User: My target is a type II toxin-antitoxin system HicB family antitoxin from Lactobacillaceae, possibly just one domain of it.

Target: MKQDIVTYPVILTEYNDELGHYYVVTSPNIKGLVTDGETITEALFNVKDAIATMLIGIKYPKVQDPRKWRLEKDQQTSWVTVNMTK

Starting binder: MSESLAKRFKRLLKAFKRLIEKSSPDDAEAFVRQLLGYFRAFFESAMKKNNDFDEFIRLFEEFLPFVKGLKDVSEDIYKQIEKDYEKFKKKIQ

Structure prediction before any mutation:
């Protein structure tokens, strides 16, 4: 059986404000992708479902090189692997 | 630790507003469409739990003037937002 596994880079931005301590996940590689979590682990878990939903029925975007992205001081990158196999 | 749907949605709304304000018009429209998808999903969850409708309506009413203030969002997305708003309001009547 052929697996359908994709890996995309994302940006985690850390916030500490009146809504607490949390992370927001975005990606220049996937236009419109946004989710959140109270920890890095939760945020990355949530973004897998968001990516899977956004990619259903479309041509998968070409994977970009996150080393070319300019990050702000409260940002870091991560790679997220999503299993699209059915 | 349990988190209410409304609290999580407030965090997302704040994040989307920040992203939209920093974006090109094309990227801003993509964020607005995604945010509307989150509104629909959270509304469906509130319907299943039969609670928090007034809070979701208040949050959606905060979102409307923000989107109407954006310069280059397509006209059809404004119409989608108004249709969804009226659909959500009918639930509480």
């Amino acid at each position: 059986m052929k697996q359908d596994i994709v890996t995309y880079p994302v940006i985690l931005t850390e916030y500490n404000d009146e809504l607490g301590h949390y992370y927001v996940v975005t990606s220049p590689n996937i236009k419109g992708l946004v989710t959140d979590g109270e920890t890095i682990t939760e945020a990355l878990f949530n973004v897998k479902d968001a990516i899977a939903t956004m990619l259903i029925g479309i041509k998968y975007p070409k994977v970009q090189d996150p080393r070319k992205w300019r990050l702000e001081k409260d940002q870091q990158t991560s790679w997220v692997t999503v299993n699209m196999t059915k | 630790m349990s988190e209410s749907l409304a609290k999580r949605f407030k965090r997302l709304l704040k994040a989307f507003k920040r992203l939209i304000e920093k974006s090109s018009p094309d990227d801003a429209e993509a964020f607005v469409r995604q945010l509307l998808g989150y509104f629909r999903a959270f509304f469906e969850s509130a319907m299943k739990k039969n609670n928090d409708f007034d809070e979701f309506i208040r949050l959606f009413e905060e979102f409307l003037p923000f989107v109407k203030g954006l310069k280059d969002v397509s006209e059809d997305i404004y119409k989608q937002i108004e249709k969804d708003y009226e659909k959500f309001k009918k639930k509480i009547q």

How does this 93-residue minibinder sit?

Advisor: Its first two helices lie against the target's strands and loops. Helix 1 sets charged side chains against target Asp17, Glu18, Asp36 and Glu38, and nonpolar ones against target Val24, Thr26 and Val34. Helix 2 covers target Lys31, Gly32 and Val34. All structures and outcomes here are predictions, and real binding may differ.

User: The first mutant has Gln34→Thr and Ile81→Val. Binder Gln34 touches target Gly32 and Met54, while Ile81, in helix 4, has no steady contact. Does predicted binding go down?

Advisor: No, it goes up, and this mutant becomes the parent. Thr34 gives up target Met54 but hydrogen-bonds to the backbone of target Gly32. A short hydroxyl side chain may suit that loop, though Val81 could contribute without touching the target.

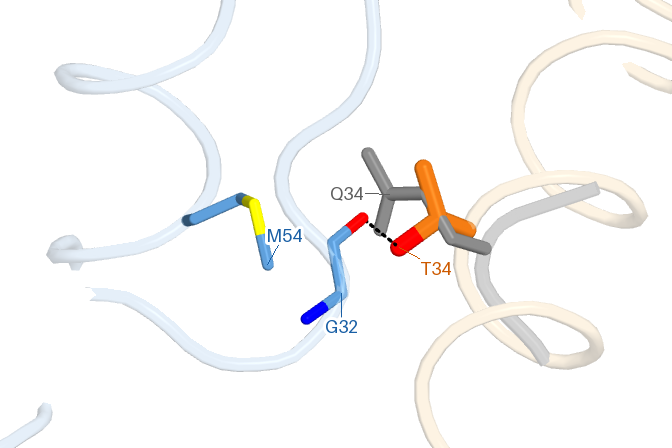
Gln34→Thr beside target Gly32 and Met54, with the old side chain gray, the new one orange and target residues blue. In every panel, a dashed line is a polar contact in that particular model; only those that persist from model to model count as bonds in the text.

User: Binder Leu12 rests on target Thr35 and Asp36, and Ala30 on target Lys31. Do Leu12→Asn and Ala30→Thr help or hurt?

Advisor: They hurt badly in the prediction. Asn12 touches target Val34 and hydrogen-bonds to target Asp36, while Thr30 shifts to target Gly32. The new bond may not repay the loss of leucine's nonpolar surface, but either mutation could be responsible.

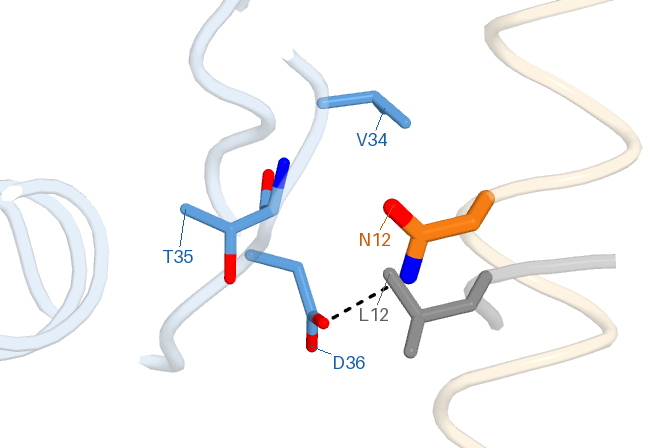
Leu12→Asn with target Val34, Thr35 and Asp36.

User: Binder Phe16 touches target Val34. Arg18 lies against target Tyr15 and pairs with target Asp17. Give me a call on Phe16→Trp with Arg18→Leu: keep, cut or indifferent?

Advisor: Cut; predicted binding worsens sharply. Trp16 has no steady contact, and Leu18 only grazes target Tyr15. Leucine cannot form a salt bridge, and tryptophan may be too bulky for its place.

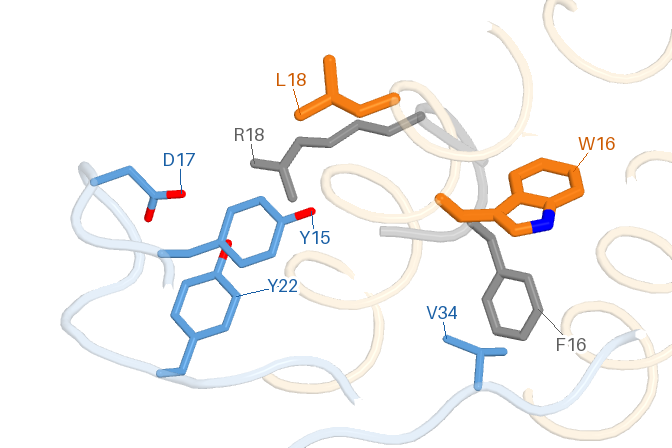
Arg18→Leu and Phe16→Trp with target Tyr15, Asp17 and Val34.

User: Binder Leu12 sits on target Thr35 and Asp36, and Lys14 bridges to target Asp17 and Glu18 while touching target Leu19. Do Leu12→Met and Lys14→Gly reduce the hold?

Advisor: Yes, the modelled hold is reduced. Met12 keeps leucine's partners, but Gly14 reaches nothing. That suggests glycine is the costlier change, since it removes a charge facing an acidic loop and tends to loosen helices.

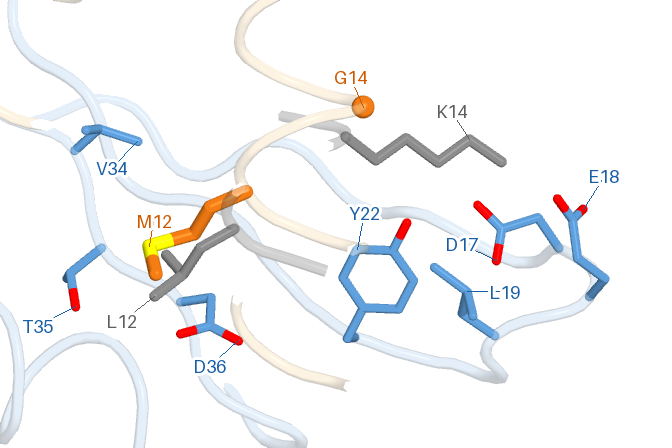
Leu12→Met and Lys14→Gly with target Asp17, Glu18, Leu19, Thr35 and Asp36.

User: Binder Arg11 lies along target Leu19 and Tyr22 and pairs with target Asp36 and Glu38. Phe31 covers target Gly32 and Val34. After Arg11→His and Phe31→Asn, does binding drop?

Advisor: Yes, the prediction falls steeply. His11 still touches target Leu19 and Tyr22 and hydrogen-bonds to target Asp36, but the salt bridges are gone. Asn31 hardly reaches target Gly32. Lost charge and lost aromatic cover probably both matter.

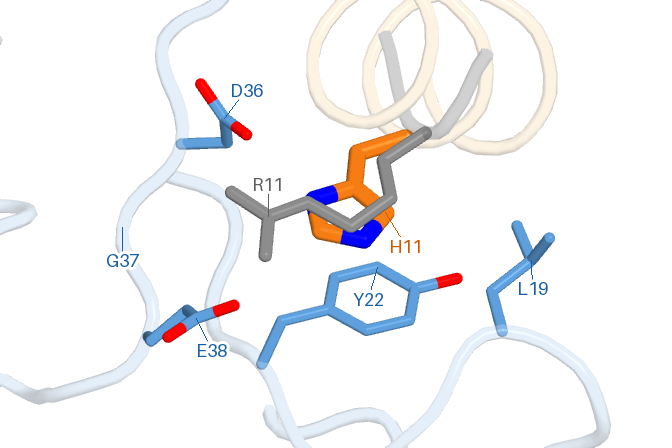
Arg11→His with target Leu19, Tyr22, Asp36 and Glu38.

User: In helix 2, Ala30 meets target Lys31, Phe31 meets target Gly32 and Val34, and Tyr38 hydrogen-bonds to the target's Val34 backbone. Do Ala30→Thr, Phe31→Leu and Tyr38→His help or hurt?

Advisor: They hurt predicted binding greatly. Thr30 and His38 make no steady contact, and Leu31 just brushes target Gly32. Helix 2 seems to lose much of its footing, though no single mutation can be blamed.

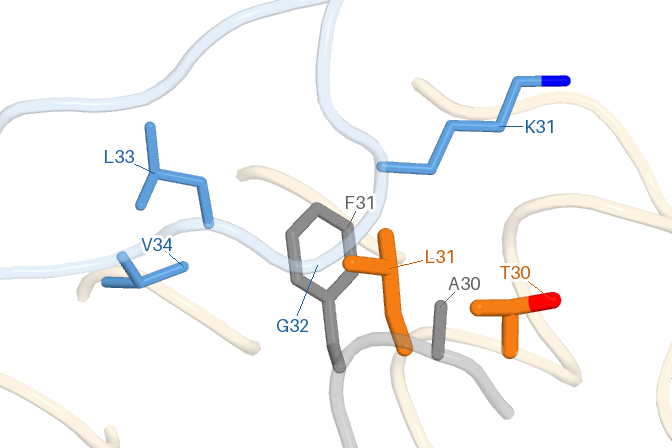
Phe31→Leu and Ala30→Thr along target residues Lys31 to Val34.

User: Binder Phe16 touches target Val34, while Lys22 has no steady partner in this parent. What is the call on Phe16→Tyr with Lys22→Pro?

Advisor: Cut; computed binding worsens. Neither new residue holds on to the target. Proline lacks the backbone NH a helix needs, so it may distort helix 1, and tyrosine's hydroxyl may fit poorly.

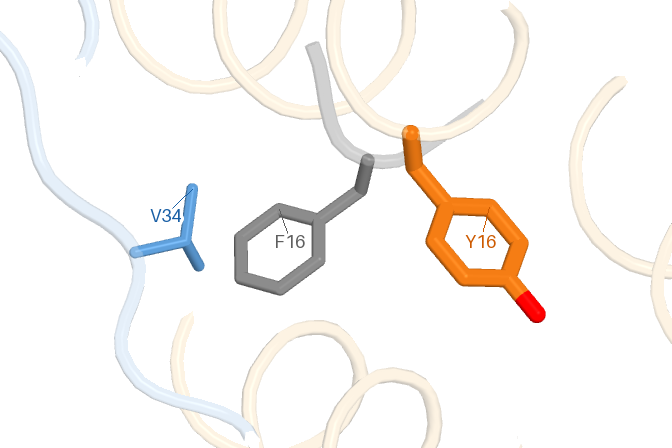
Phe16→Tyr near target Val34.

User: Neither binder Glu3, in the opening loop, nor Lys22 has a steady contact. Do Glu3→Asp and Lys22→Val weaken the hold?

Advisor: No, the predicted hold is about the same, so the parent stays. Asp3 comes near the like-charged target Glu38 without evident cost, and Val22 touches nothing. This suggests lysine itself is dispensable at binder position 22.

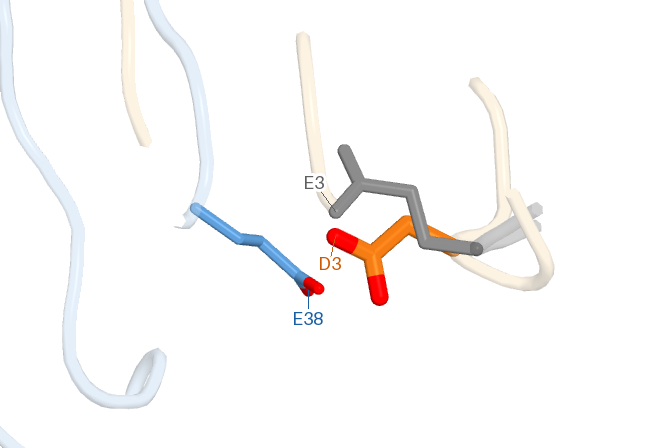
Glu3→Asp near target Glu38.

User: Binder Arg8 hydrogen-bonds to target Thr35 and pairs with target Asp36. Arg11 contacts target Leu19, Tyr22, Asp36 and Glu38, and Phe16 touches target Val34. With Arg8→Glu, Arg11→Gln and Phe16→Asp, does binding go down?

Advisor: Yes, predicted binding goes far down. The binder has no reliable placement, so new contacts cannot be read. Trading positive for negative charge opposite an acidic patch is a likely cause, and aspartate in place of phenylalanine could also upset the fold.

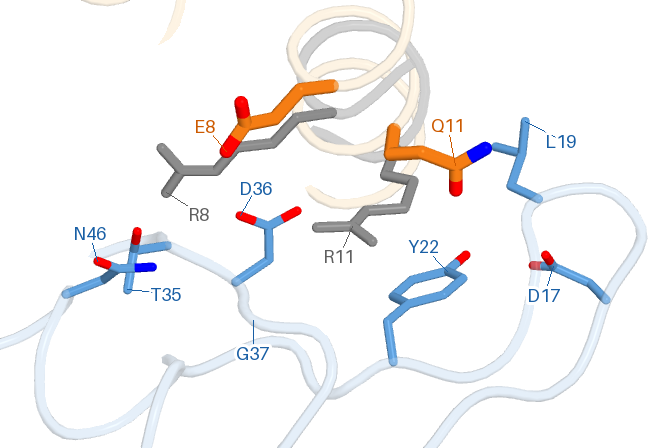
Arg8→Glu and Arg11→Gln laid onto the parent's pose, with target Leu19, Tyr22, Thr35 and Asp36.

User: Binder Lys7 grazes target Leu19, Asp27 pairs with target Lys31, and Pro65 in helix 3 makes no steady contact. Do Lys7→Leu, Asp27→Glu and Pro65→Lys help or hurt?

Advisor: They help in the model, and all three carry into the new parent. Leu7 settles on target Leu19, Glu27 lies against target Lys31 without the salt bridge, and Lys65 stays clear. Binder Arg11 gains a hydrogen bond to the target's Leu19 backbone but loses target Asp36, and Phe16 leaves target Val34. The leucine pairing may help, as may removing a helical proline.

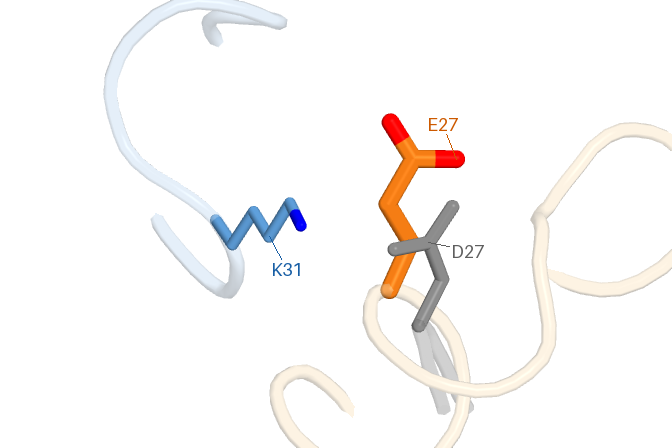
Asp27→Glu beside target Lys31.

User: Binder Ala15 touches target Val24, and Ala30 touches target Lys31. Thr34 bonds to the target's Gly32 backbone and meets target Val34. Keep or cut Ala15→Met, Ala30→Asp and Thr34→Gln?

Advisor: Cut; expected binding is much worse. Met15 spreads over target Tyr15, Val24 and Val34, Asp30 finds no partner, and Gln34 returns to target Met54 without the backbone bond. Larger residues may prop apart surfaces that otherwise sit close.

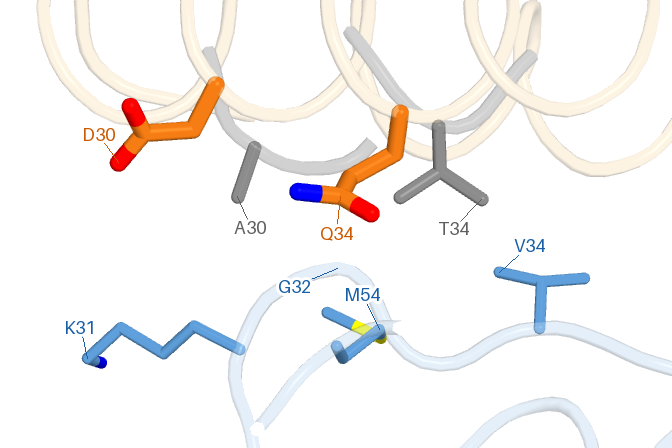
Thr34→Gln and Ala30→Asp with target Lys31, Gly32, Val34 and Met54.

User: Binder Leu7 rests on target Leu19, and Leu35 lightly touches target Val34. Do Leu7→Glu and Leu35→Phe reduce the hold?

Advisor: Yes, the computed hold is greatly reduced. Neither new residue makes steady contact, and binder Arg18 loses its salt bridges to target Glu72 and Asp74. Glutamate is probably a poor partner for a leucine in an acidic loop, and phenylalanine may crowd the binder's own helices.

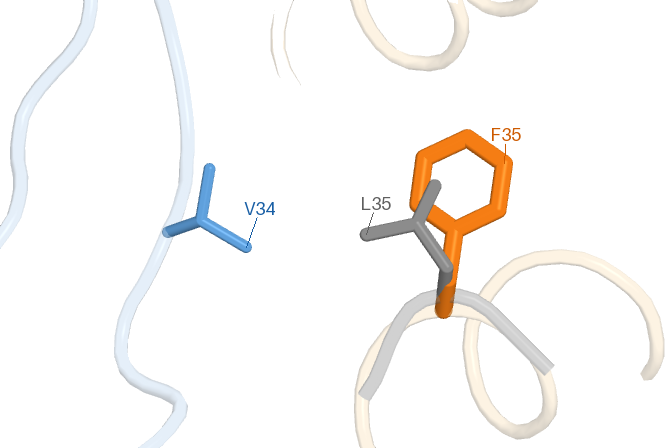
Leu35→Phe near target Val34.

User: Binder Tyr38 touches target Val34 and bonds to its backbone, while Tyr78 in helix 4 has no steady contact. After Tyr38→Thr and Tyr78→Leu, does binding fall?

Advisor: No, it is predicted to rise, making this the parent. Neither new residue contacts the target steadily, but binder Thr34 now nestles against target Gly32, and Leu35 against target Val34. Helix 2 may be seating more closely, though these contacts do not fully explain the gain. The tyrosine's hydrogen bond appears dispensable.

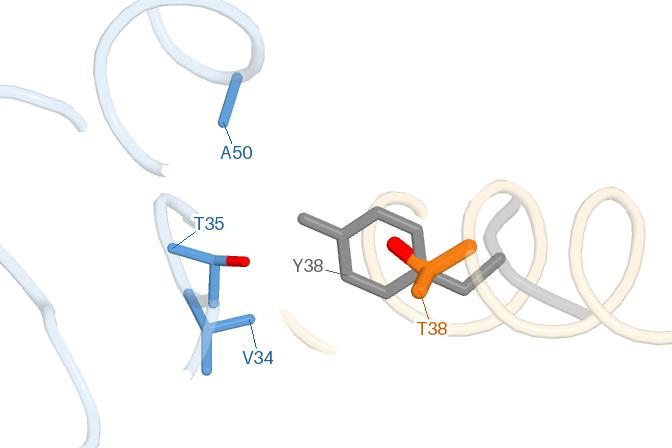
Tyr38→Thr with target Val34, Thr35 and Ala50.

User: Binder Met1 and Glu3 have no steady contacts. Arg11 bonds to the target's Leu19 backbone, touches target Leu19 and Tyr22, and pairs with target Glu38. Do Met1→Ile, Glu3→Asp and Arg11→Glu help or hurt?

Advisor: They hurt severely in the prediction, leaving no trustworthy binding position. Glu3→Asp is tolerated in an earlier mutant, so suspicion falls on Glu11, which would face the target's acidic residues with a like charge.

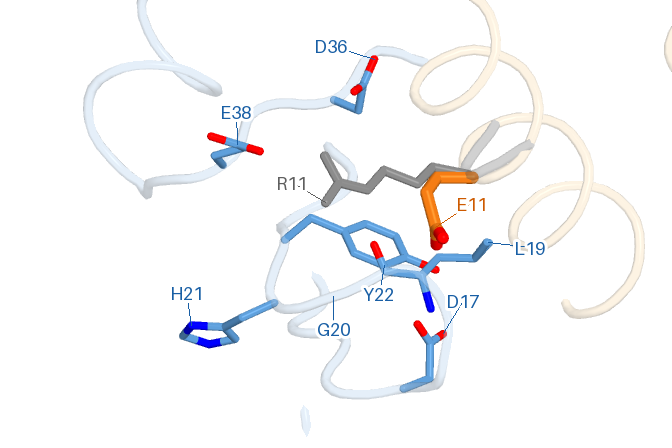
Arg11→Glu laid onto the parent's pose, with target Leu19, Tyr22, Asp36 and Glu38.

User: What is the call on Met1→Asn with Glu3→Arg, at those same noncontacting binder positions?

Advisor: Indifferent; predicted binding is flat, and the parent stays. Neither residue finds a steady partner, so a positive charge apparently adds little on this loose end.

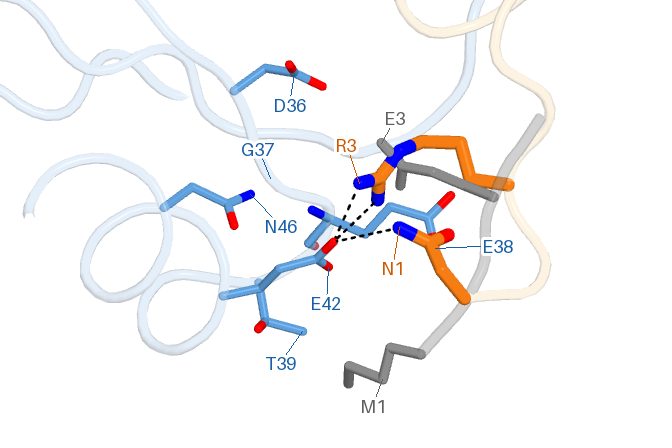
Glu3→Arg and Met1→Asn with target Asp36, Glu38 and Glu42.

User: Binder Glu75 and Gln80, in helix 4, make no steady contact. Do Glu75→Pro and Gln80→Glu loosen the hold?

Advisor: No, the modelled hold is essentially unaffected, and neither is carried forward. Both remain away from the target, which probably explains why even proline is tolerated.

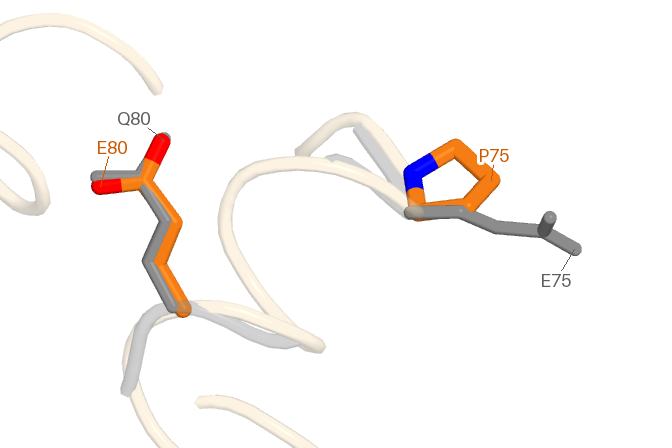
Glu75→Pro and Gln80→Glu, with no target residue close enough to be drawn.

User: Binder Leu7 lies on target Leu19, and the binder's own Leu19 lies on target Thr26. With Leu7→Tyr and Leu19→Ala, does binding go down?

Advisor: Yes, predicted binding goes down. Tyr7 keeps target Leu19 and adds a hydrogen bond to the target's Glu18 backbone, but Ala19 no longer reaches the strand. Binder Leu35 also slips off target Val34. The lost nonpolar contact plausibly outweighs the new bond.

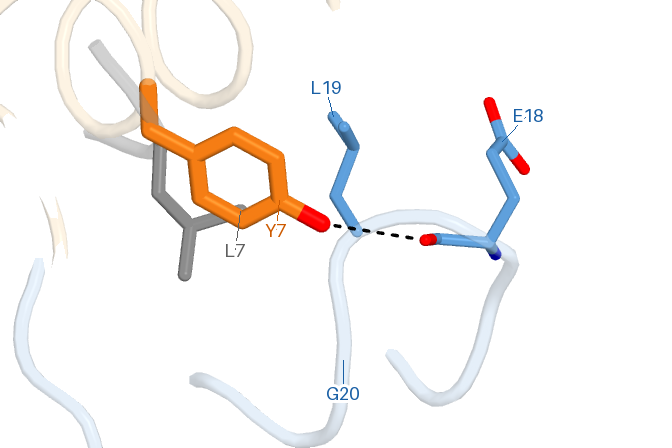
Leu7→Tyr with target Glu18, Leu19 and Gly20.

User: Which design comes out best, and what does this target want?

Advisor: The best carries Lys7→Leu, Asp27→Glu, Gln34→Thr, Tyr38→Thr, Pro65→Lys, Tyr78→Leu and Ile81→Val. It is predicted to bind far better than the start, with a confidently modelled interface.

Final binder: MSESLALRFKRLLKAFKRLIEKSSPDEAEAFVRTLLGTFRAFFESAMKKNNDFDEFIRLFEEFLKFVKGLKDVSEDILKQVEKDYEKFKKKIQ

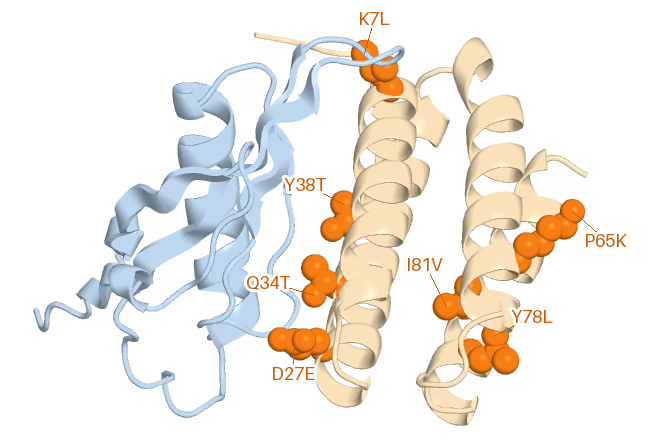
The whole final complex, with the target pale blue, the binder pale orange and side chains that differ from the start as orange spheres.

Every mutant combines changes, so individual preferences are inferences. The predictions favor long, positive side chains on helix 1: Arg8 for target Asp36, Arg11 for target Glu38 and Tyr22, Lys14 for target Asp17 and Glu18, and Arg18 for target Glu72 and Asp74. Between them, they favor nonpolar residues: Leu7 on target Leu19, Leu12 on target Thr35 and Asp36, small Ala15 on target Val24, and binder Leu19 on target Thr26.

On helix 2, they favor small Ala30 against target Lys31, aromatic Phe31 and aliphatic Leu35 over target Val34, and Thr34 bonding to the target's Gly32 backbone. They disfavor acids facing the acidic patch, glycine or proline in helix 1, replacing binder Phe16, and extra bulk at binder positions 15, 30 and 35.